# Mutations in a minibinder designed against a Nocardiopsis alba SDR family oxidoreductase

Target sequence: MGSVLLKDRIAIVHGAGGFVGGAVARAFAEEGARLFLTGRREGRLAAVAEEIGRLGGPEPGIARLDVTDPEEVGRHADSVVSEAGRVDIVFNAVSYGDVQGAPLERMPFDRFAAPVTTALAAQFHPVRAAARHMAERGSGVVLTVIGHGPPSPELGGTRVAWETVEAMYRQWACELGSRGVRVAWLRTGGFAESVAGADAYGEDLRVIVEGREVTLSSRSDEATTERELDELARSTVLGALPTLADAGHAAVFLASDRARHVSGAALNLTAGAVID

Starting binder sequence: SDEEIERRMRGLSPEEREVVLEARRQFRAVPPEELPSLAERILRRIRRDPRYSFGLLSAVFTVFLRELVRRSSGDVTVGVFRHYRFLFRFYFFF

Predicted structure:
């Protein structure tokens, strides 16, 4: 690689066991960052850490972590500072446990609210924990990835959770900017590898059908066809779904000094599926 | 609801609409414990036939879920090939 945009930067990636989190962690490492990876499944974290280790830099730290638990998140951030001296970058790729499938007039309120409540905790606690350390030093960048798509029926609280996180991140950007901390995020309509990957969904999707909750667990015993990939690509103006490498490149840019004046803003990575 | 099924059928050919109706008849003719395996066979056949639209897959899967839920008690878990999620406009996650 000819570019070293994040040389010696200390990065926490939450949800690093997922497709986006893993790709961002790899891209950060390729650009010279030292990684601290968290997630709920240690096996996935270890696999991502092994991939990064083959790049020849420092071995990534890994920790099993529930980002909705403020004490766990606080202790983790403190341990990263104790071990590495600082935190420069936090990227949050944790999902919120969507419940979909019914129009809102038939969606139980607690099922509507669940992803919103989880999103609030999952995005508030990690930022607060990291921001204390970043603000004390006068530098840092806080990043996330948020779903983005055209209006669609039967999404339950999913879109509300997305909008809630964006509003919160604008508030974080407003309050942390004078302390030298930037806050930005990616907007995504989905990535090609997330559809095609054999283990793309470690988490189940929940849907409401006839007033009852059904769990849709992910199976991958058949490959996604070229026809199916072409159908997804037709949803974009550029004619292709973004790749996980594209997400990694975008995250590296936002984390780097080349984005030093980018704060309180989203980068639209939908390949034109949504124009905003 | 029947409105959701009608919405999904609106873009289907007459032949595809008959496939939905026939699938529903077959789902109703078997015990609930056989519904998932029957649906899997039907959905795989549709998926592999280039004459059929992705809208047909969505409609048949919707009918299957409704029949399963109506005839089951307790919690319901269904294994879904990853590619079916985009057919229901579920967003791809991180």
């Amino acid at each position: 690689m000819g570019s070293v945009l994040l040389k010696d930067r200390i990065a926490i990636v939450h949800g690093a066991g997922g497709f986006v989190g893993g790709a961002v962690a790899r891209a950060f490492a390729e650009e010279g960052a030292r990684l601290f990876l968290t997630g709920r499944r240690e096996g996935r974290l270890a696999a991502v850490a092994e991939e990064i280790g083959r790049l020849g830099g420092p071995e990534p730290g890994i920790a099993r972590l529930d980002v909705t638990d403020p004490e766990e998140v606080g202790r983790h951030a403190d341990s990263v500072v104790s071990e590495a001296g600082r935190v420069d970058i936090v990227f949050n790729a944790v999902s919120y446990g969507d419940v979909q499938g019914a129009p809102l007039e038939r969606m139980p309120f607690d099922r509507f609210a669940a992803p919103v409540t989880t999103a609030l905790a999952a995005q508030f606690h990690p930022v607060r924990a990291a921001a204390r350390h970043m603000a004390e030093r006068g530098s840092g960048v806080v990043l996330t990835v948020i779903g983005h798509g055209p209006p669609s029926p039967e999404l339950g609280g999913t879109r509300v959770a997305w909008e809630t996180v964006e509003a919160m991140y604008r508030q974080w950007a407003c309050e942390l900017g004078s302390r030298g901390v930037r806050v930005a995020w990616l907007r995504t309509g989905g990535f090609a590898e997330s559809v095609a990957g054999a283990d793309a969904y470690g988490e189940d999707l929940r849907v409401i059908v006839e007033g009852r909750e059904v769990t849709l667990s992910s199976r991958s015993d058949e490959a996604t066809t070229e026809r199916e990939l072409d159908e997804l690509a037709r949803s974009t103006v550029l004619g292709a779904l973004p790749t996980l490498a594209d997400a990694g490149h975008a995250a590296v840019f936002l984390a780097s000094d080349r984005a030093r004046h980018v704060s309180g803003a989203a980068l639209n990575l939908t390949a034109g599926a949504v124009i905003d | 609801s029947d409105e959701e099924i009608e919405r999904r059928m609106r873009g289907l050919s007459p032949e595809e609409r008959e496939v939905v109706l026939e699938a529903r008849r077959q789902f109703r003719a078997v015990p609930p414990e056989e519904l998932p395996s029957l649906a899997e066979r039907i959905l795989r056949r549709i998926r592999r036939d280039p004459r059929y639209s992705f809208g047909l897959l969505s409609a048949v899967f919707t009918v299957f879920l409704r029949e399963l839920v109506r005839r089951s008690s307790g919690d319901v878990t269904v294994g879904v090939f990853r590619h079916y999620r985009f057919l229901f406009r579920f967003y791809f996650f991180f």

The site centered on target residues 205–232. In the 94-residue starting binder, strand 1 paired with the backbone of target T215, S217 and R219. Helix 3 faced target E222, R227 and E228, helix 4 covered V209 and E210, and helix 5 reached V195 and L232. The C-terminal tail extended toward target W162.

All structures and binding outcomes here were computed, not measured. Each candidate was compared with its parent, the best design at that point. Mutations always refer to the binder.

## R8A, R47Y, R66V and F86M

This candidate was predicted to bind far more weakly than the starting design. Replacing the arginines in helices 1, 3 and 4 removed salt bridges from position 8 to target E154, from 47 to E222 and E228, and from 66 to E210. Y47 hydrogen-bonded to target T225 and E228 instead, and M86 in helix 5 retained contact with L232. The combined loss of charge pairing may have outweighed these contacts.

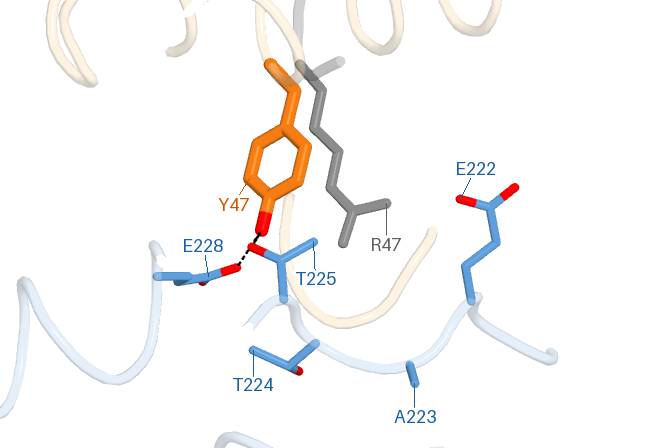
R47Y near target E222, T225 and E228, with the old side chain in gray, the new one in orange and target residues in blue. These views use one predicted model apiece and draw its polar contacts as dashes; a bond that most other predictions lack is treated as absent in the text.

## Y52E, V80Q, R82H and H83R

These mutations were predicted to be strongly deleterious, and the candidate could not be reliably placed on the target. In the parent, loop residue Y52 hydrogen-bonded to target R227 through its backbone, and strand residue V80 lay against L216. In helix 5, R82 bonded to the target backbone and H83 contacted E228. Without a trustworthy structure, the cause remained unresolved.

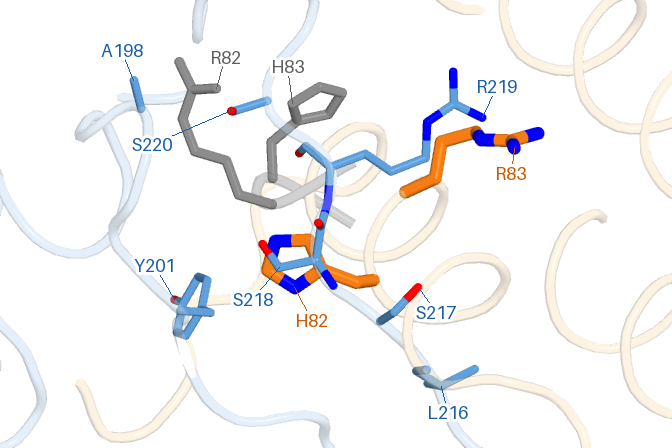
R82H and H83R, superimposed on the parent's pose, near target Y201 and L216–S220.

## R47I, F81Q and F93L

The resulting candidate was predicted to bind more tightly. In helix 3, I47 gave up the arginine's salt bridges but rested against target E228 and formed a backbone hydrogen bond with R227. On the strand, F81 had lain against target R219 and D221, whereas Q81 hydrogen-bonded to D221 and the E222 backbone. An amide plausibly suited this polar loop better than a phenyl ring, although it was not tested alone. Tail position 93 only grazed the target with either residue. This candidate became the parent.

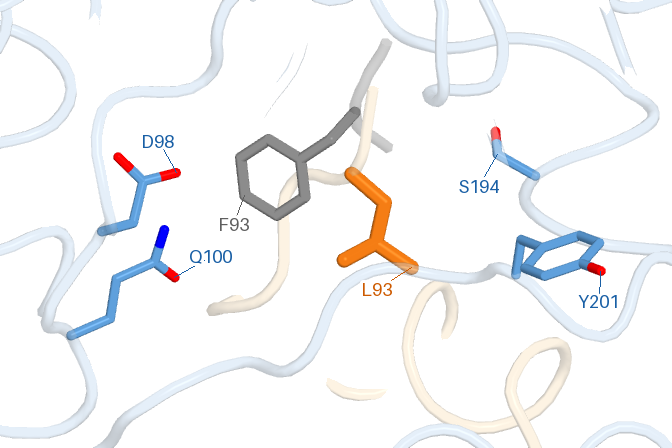
F93L near target D98, Q100, S194 and Y201.

## I46M, G74E and F90M

Much weaker binding was predicted for this combination. Position 46 in helix 3 and loop position 74 kept their backbone hydrogen bonds to target R227 and R212, while tail position 90 shifted from V207 to L205. Binder Y84 lost its hydrogen bond to target E222. These modest changes did not explain so large a decline.

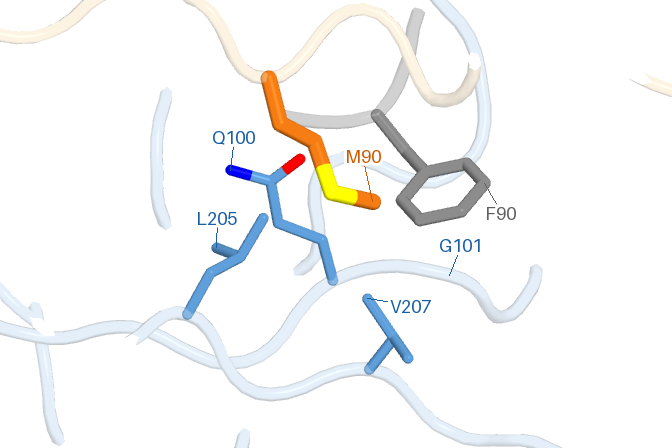
F90M near target Q100, L205 and V207, with the parent superimposed on the new pose.

## F54L, Q81P and L93F

Together, these mutations were predicted to be highly deleterious. L54 in helix 4 preserved contact with target R227 and E231, and F93 made no persistent contact. P81 lost the glutamine's hydrogen bonds to target D221 and E222, and neighboring R82 lost its backbone pairing with R219. Proline lacks a backbone NH and restricts the chain, so it may have disturbed the end of the strand.

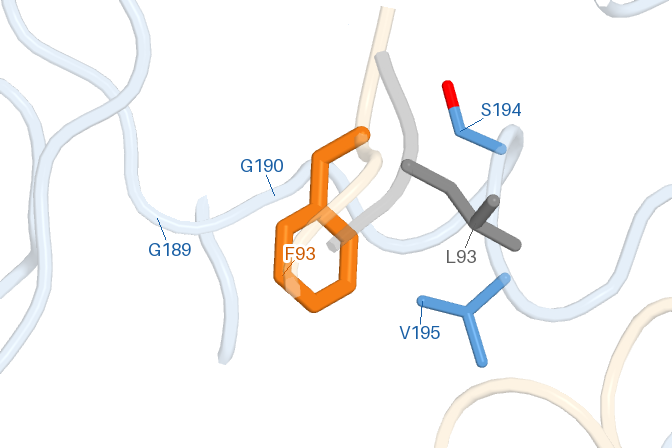
L93F near target G189, G190, S194 and V195.

## R8F, R44E, R48Q and D49N

This candidate was predicted to bind much more weakly. F8 in helix 1 and E44 in helix 3 lost the salt bridges to target E154 and E222. Position 48 had scarcely reached the target, and loop residue N49 lost the aspartate's backbone hydrogen bond to R227. Removing positive charge, and adding a carboxylate near E222, probably suited this acidic surface poorly.

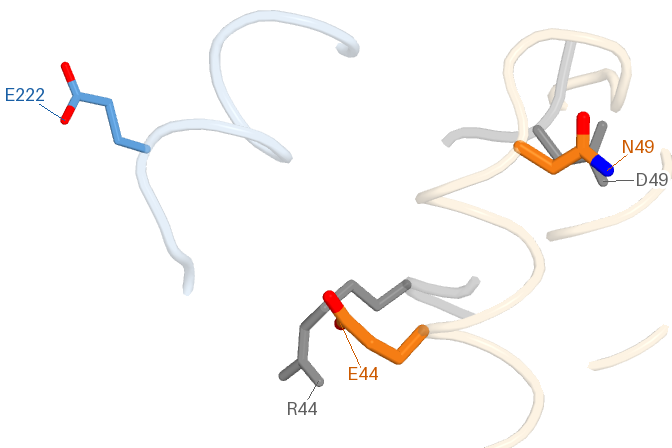
R44E and D49N, shown with target E222.

## V78I, V80I, R82W and F86V

The prediction for this set was weaker binding. Both isoleucines maintained strand pairing and contacted target L216. In helix 5, W82 kept a hydrogen bond to the target S194 backbone but lost those to E193, G197 and D199. The smaller V86 retained L232 but lost V195. A rigid indole was probably a poor substitute for a flexible cation among backbone carbonyls.

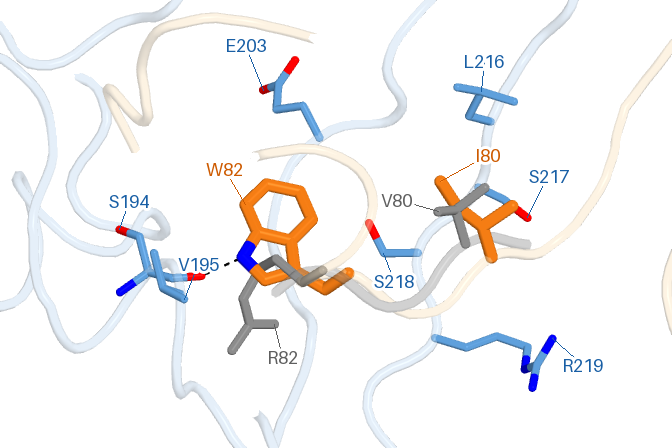
R82W and V80I near target S194, V195, L216 and R219.

## E4A, I47V, P50V and Y52R

These changes were predicted to weaken binding substantially. A4 removed a like-charge pairing between helix 1 and target E154, and loop position 50 remained marginal. V47 still contacted target E228 but lost its backbone bond to R227. R52 hydrogen-bonded to the R227 backbone while bringing positive charges together, and binder F54 lost contact with that residue. A disturbed fit around target R227 may have contributed.

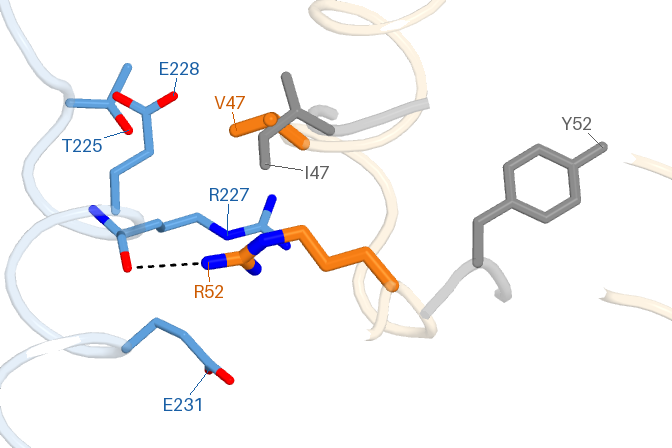
I47V and Y52R near target T225, R227, E228 and E231.

## R44H, G79Y, V80M and R82K

This combination was predicted to be severely deleterious. H44 lost the salt bridge to target E222. On the strand, Y79 lay against target S217, but M80 no longer paired with S217 and R219. K82 lost the arginine's hydrogen bonds and only brushed R219 and D221. The strand appeared to have partly detached, perhaps because of its bulkier side chains.

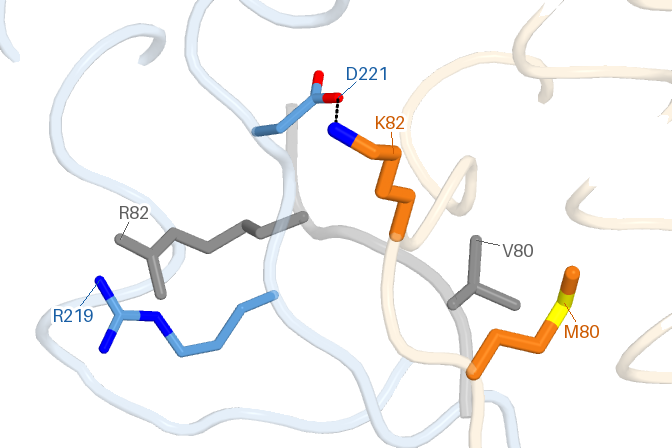
R82K and V80M near target R219 and D221, with the parent superimposed on the new pose.

## E40Q, I46V and Y91H

These mutations were predicted to be neutral. In helix 3, Q40 lost a salt bridge to target R219 but replaced a like-charge pairing with E222 by a hydrogen bond. V46 lost the backbone bond to R227. Tail residue H91 left target L205 for L155 and formed a backbone hydrogen bond with Q100. Gains and losses may have canceled, and the parent was retained.

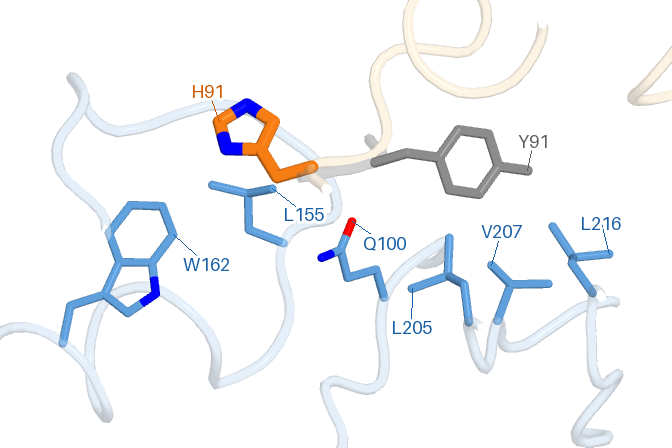
Y91H near target Q100, L155, W162 and L205.

## I47W, F54H and Y84H

Binding was predicted to be far weaker for this candidate. W47 added contact with target T224, but H54 left R227 while hydrogen-bonding to E231. In helix 5, H84 lost the tyrosine's hydrogen bond to target E222. A polar ring at 54 may have covered the aliphatic parts of R227 and E231 less effectively.

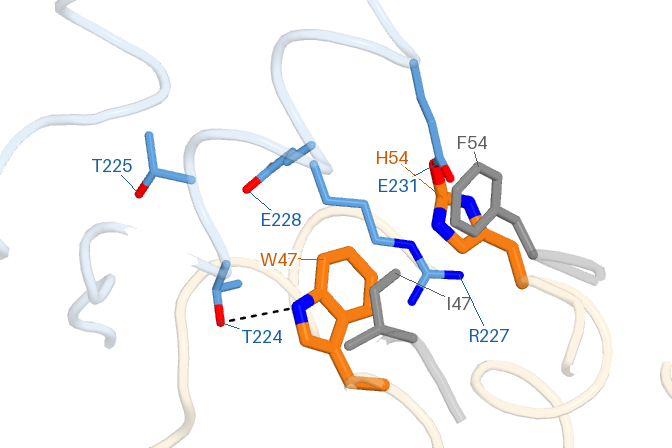
I47W and F54H near target T224, R227, E228 and E231.

## T62R, R82K, R85F and F86I

This set was predicted to be beneficial. T62 in helix 4 had made no lasting contact, whereas R62 formed a salt bridge with target E154 and a hydrogen bond to the G101 backbone. In helix 5, F85 traded a hydrogen bond to the target E203 backbone for packing against L205, L216 and S218. I86 left V195 but contacted E228, E231 and L232.

K82 bonded to the backbone of target S194, G197 and D199 and stayed paired with R219, suggesting that lysine alone had not caused the earlier detachment. The new charge pair and nonpolar packing were plausible, though unseparated, sources of the gain. All four mutations were carried into the new parent.

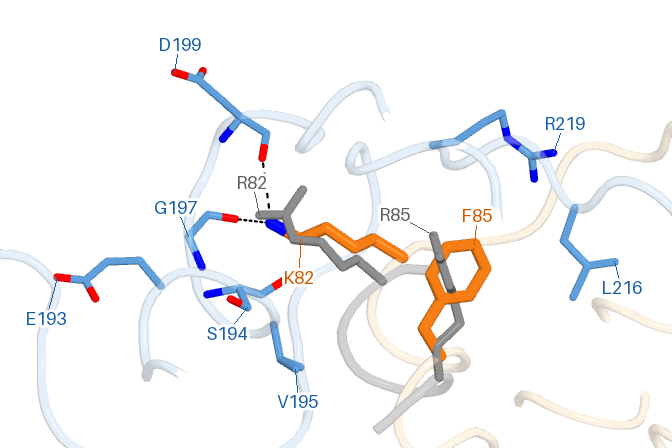
R82K and R85F near target S194, G197, D199, L216 and R219.

## F54S, F61M, R62M and V76A

The candidate was predicted to bind considerably more weakly. In helix 4, S54 replaced broad packing with a hydrogen bond to target E231, M61 lost L216, and M62 lost the bonds to E154 and G101. A76 preserved strand pairing but no longer contacted target V214. The decline probably reflected these accumulated side-chain losses.

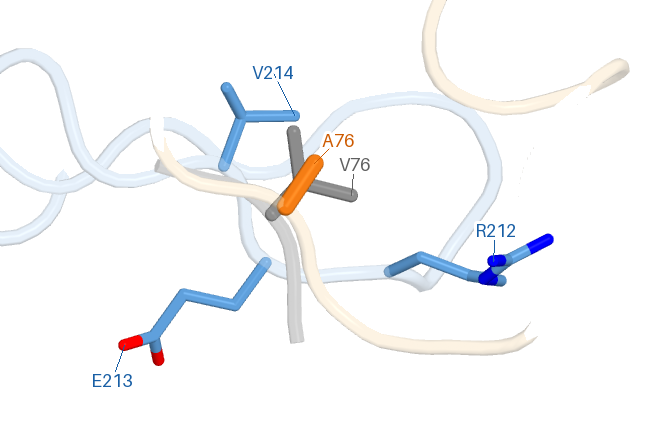
V76A near target R212, E213 and V214.

## F54L, G79K and F90Y

Predicted binding was essentially unchanged. L54 kept contact with target E231 but lost R227 and E228. Strand residue K79 lay along target S218 and R219 and kept its backbone hydrogen bond, while tail residue Y90 stayed against W162 and exchanged L155 for G149. Leucine at 54 and a long side chain at 79 thus appeared tolerable in this setting. The mutations were not adopted.

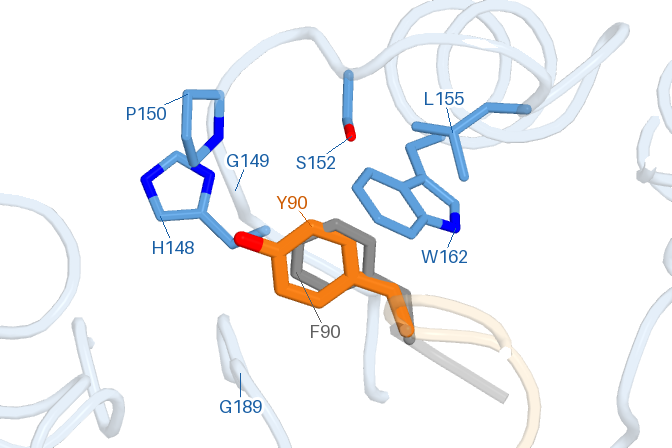
F90Y near target G149, L155 and W162.

## Final design and requirements of the site

The best design carried R47I, T62R, F81Q, R82K, R85F, F86I and F93L. It was predicted to bind far more tightly than the starting design, with a confidently modeled interface.

Final binder sequence: SDEEIERRMRGLSPEEREVVLEARRQFRAVPPEELPSLAERILRRIIRDPRYSFGLLSAVFRVFLRELVRRSSGDVTVGVQKHYFILFRFYFLF

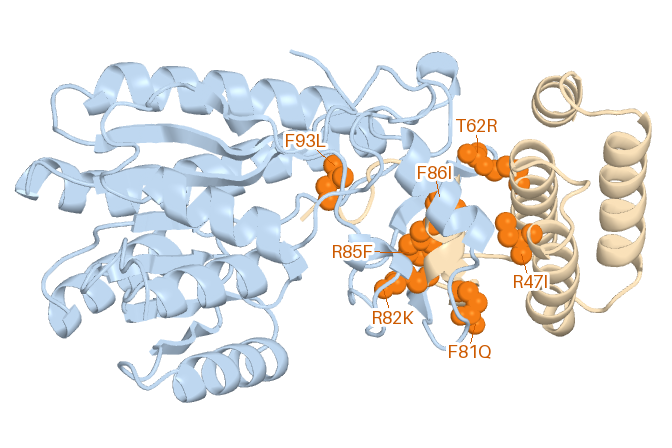
The final complex, with the target in pale blue, the binder in pale orange and mutated side chains as orange spheres.

Because mutations were tested in groups, individual preferences remained inferences. The predictions favored a binder strand at 76–80 paired with target T215–R219, with valines at 76 and 80. They favored a hydrogen-bonding amide at 81 beside target D221 and E222, and lysine or arginine at 82 for the backbone around S194–D199. Arginines at 8, 44, 62 and 66 complemented target E154, E222 and E210.

Nonpolar side chains were favored at binder 61 and 85 against target L216, and at 47, 54 and 86 along R227–L232. Tail positions 90 and 91 accepted other aromatic rings. The predictions argued against removing several salt bridges at once, proline at 81, tryptophan at 82, polar residues at 54, and combinations that loosened the strand pairing.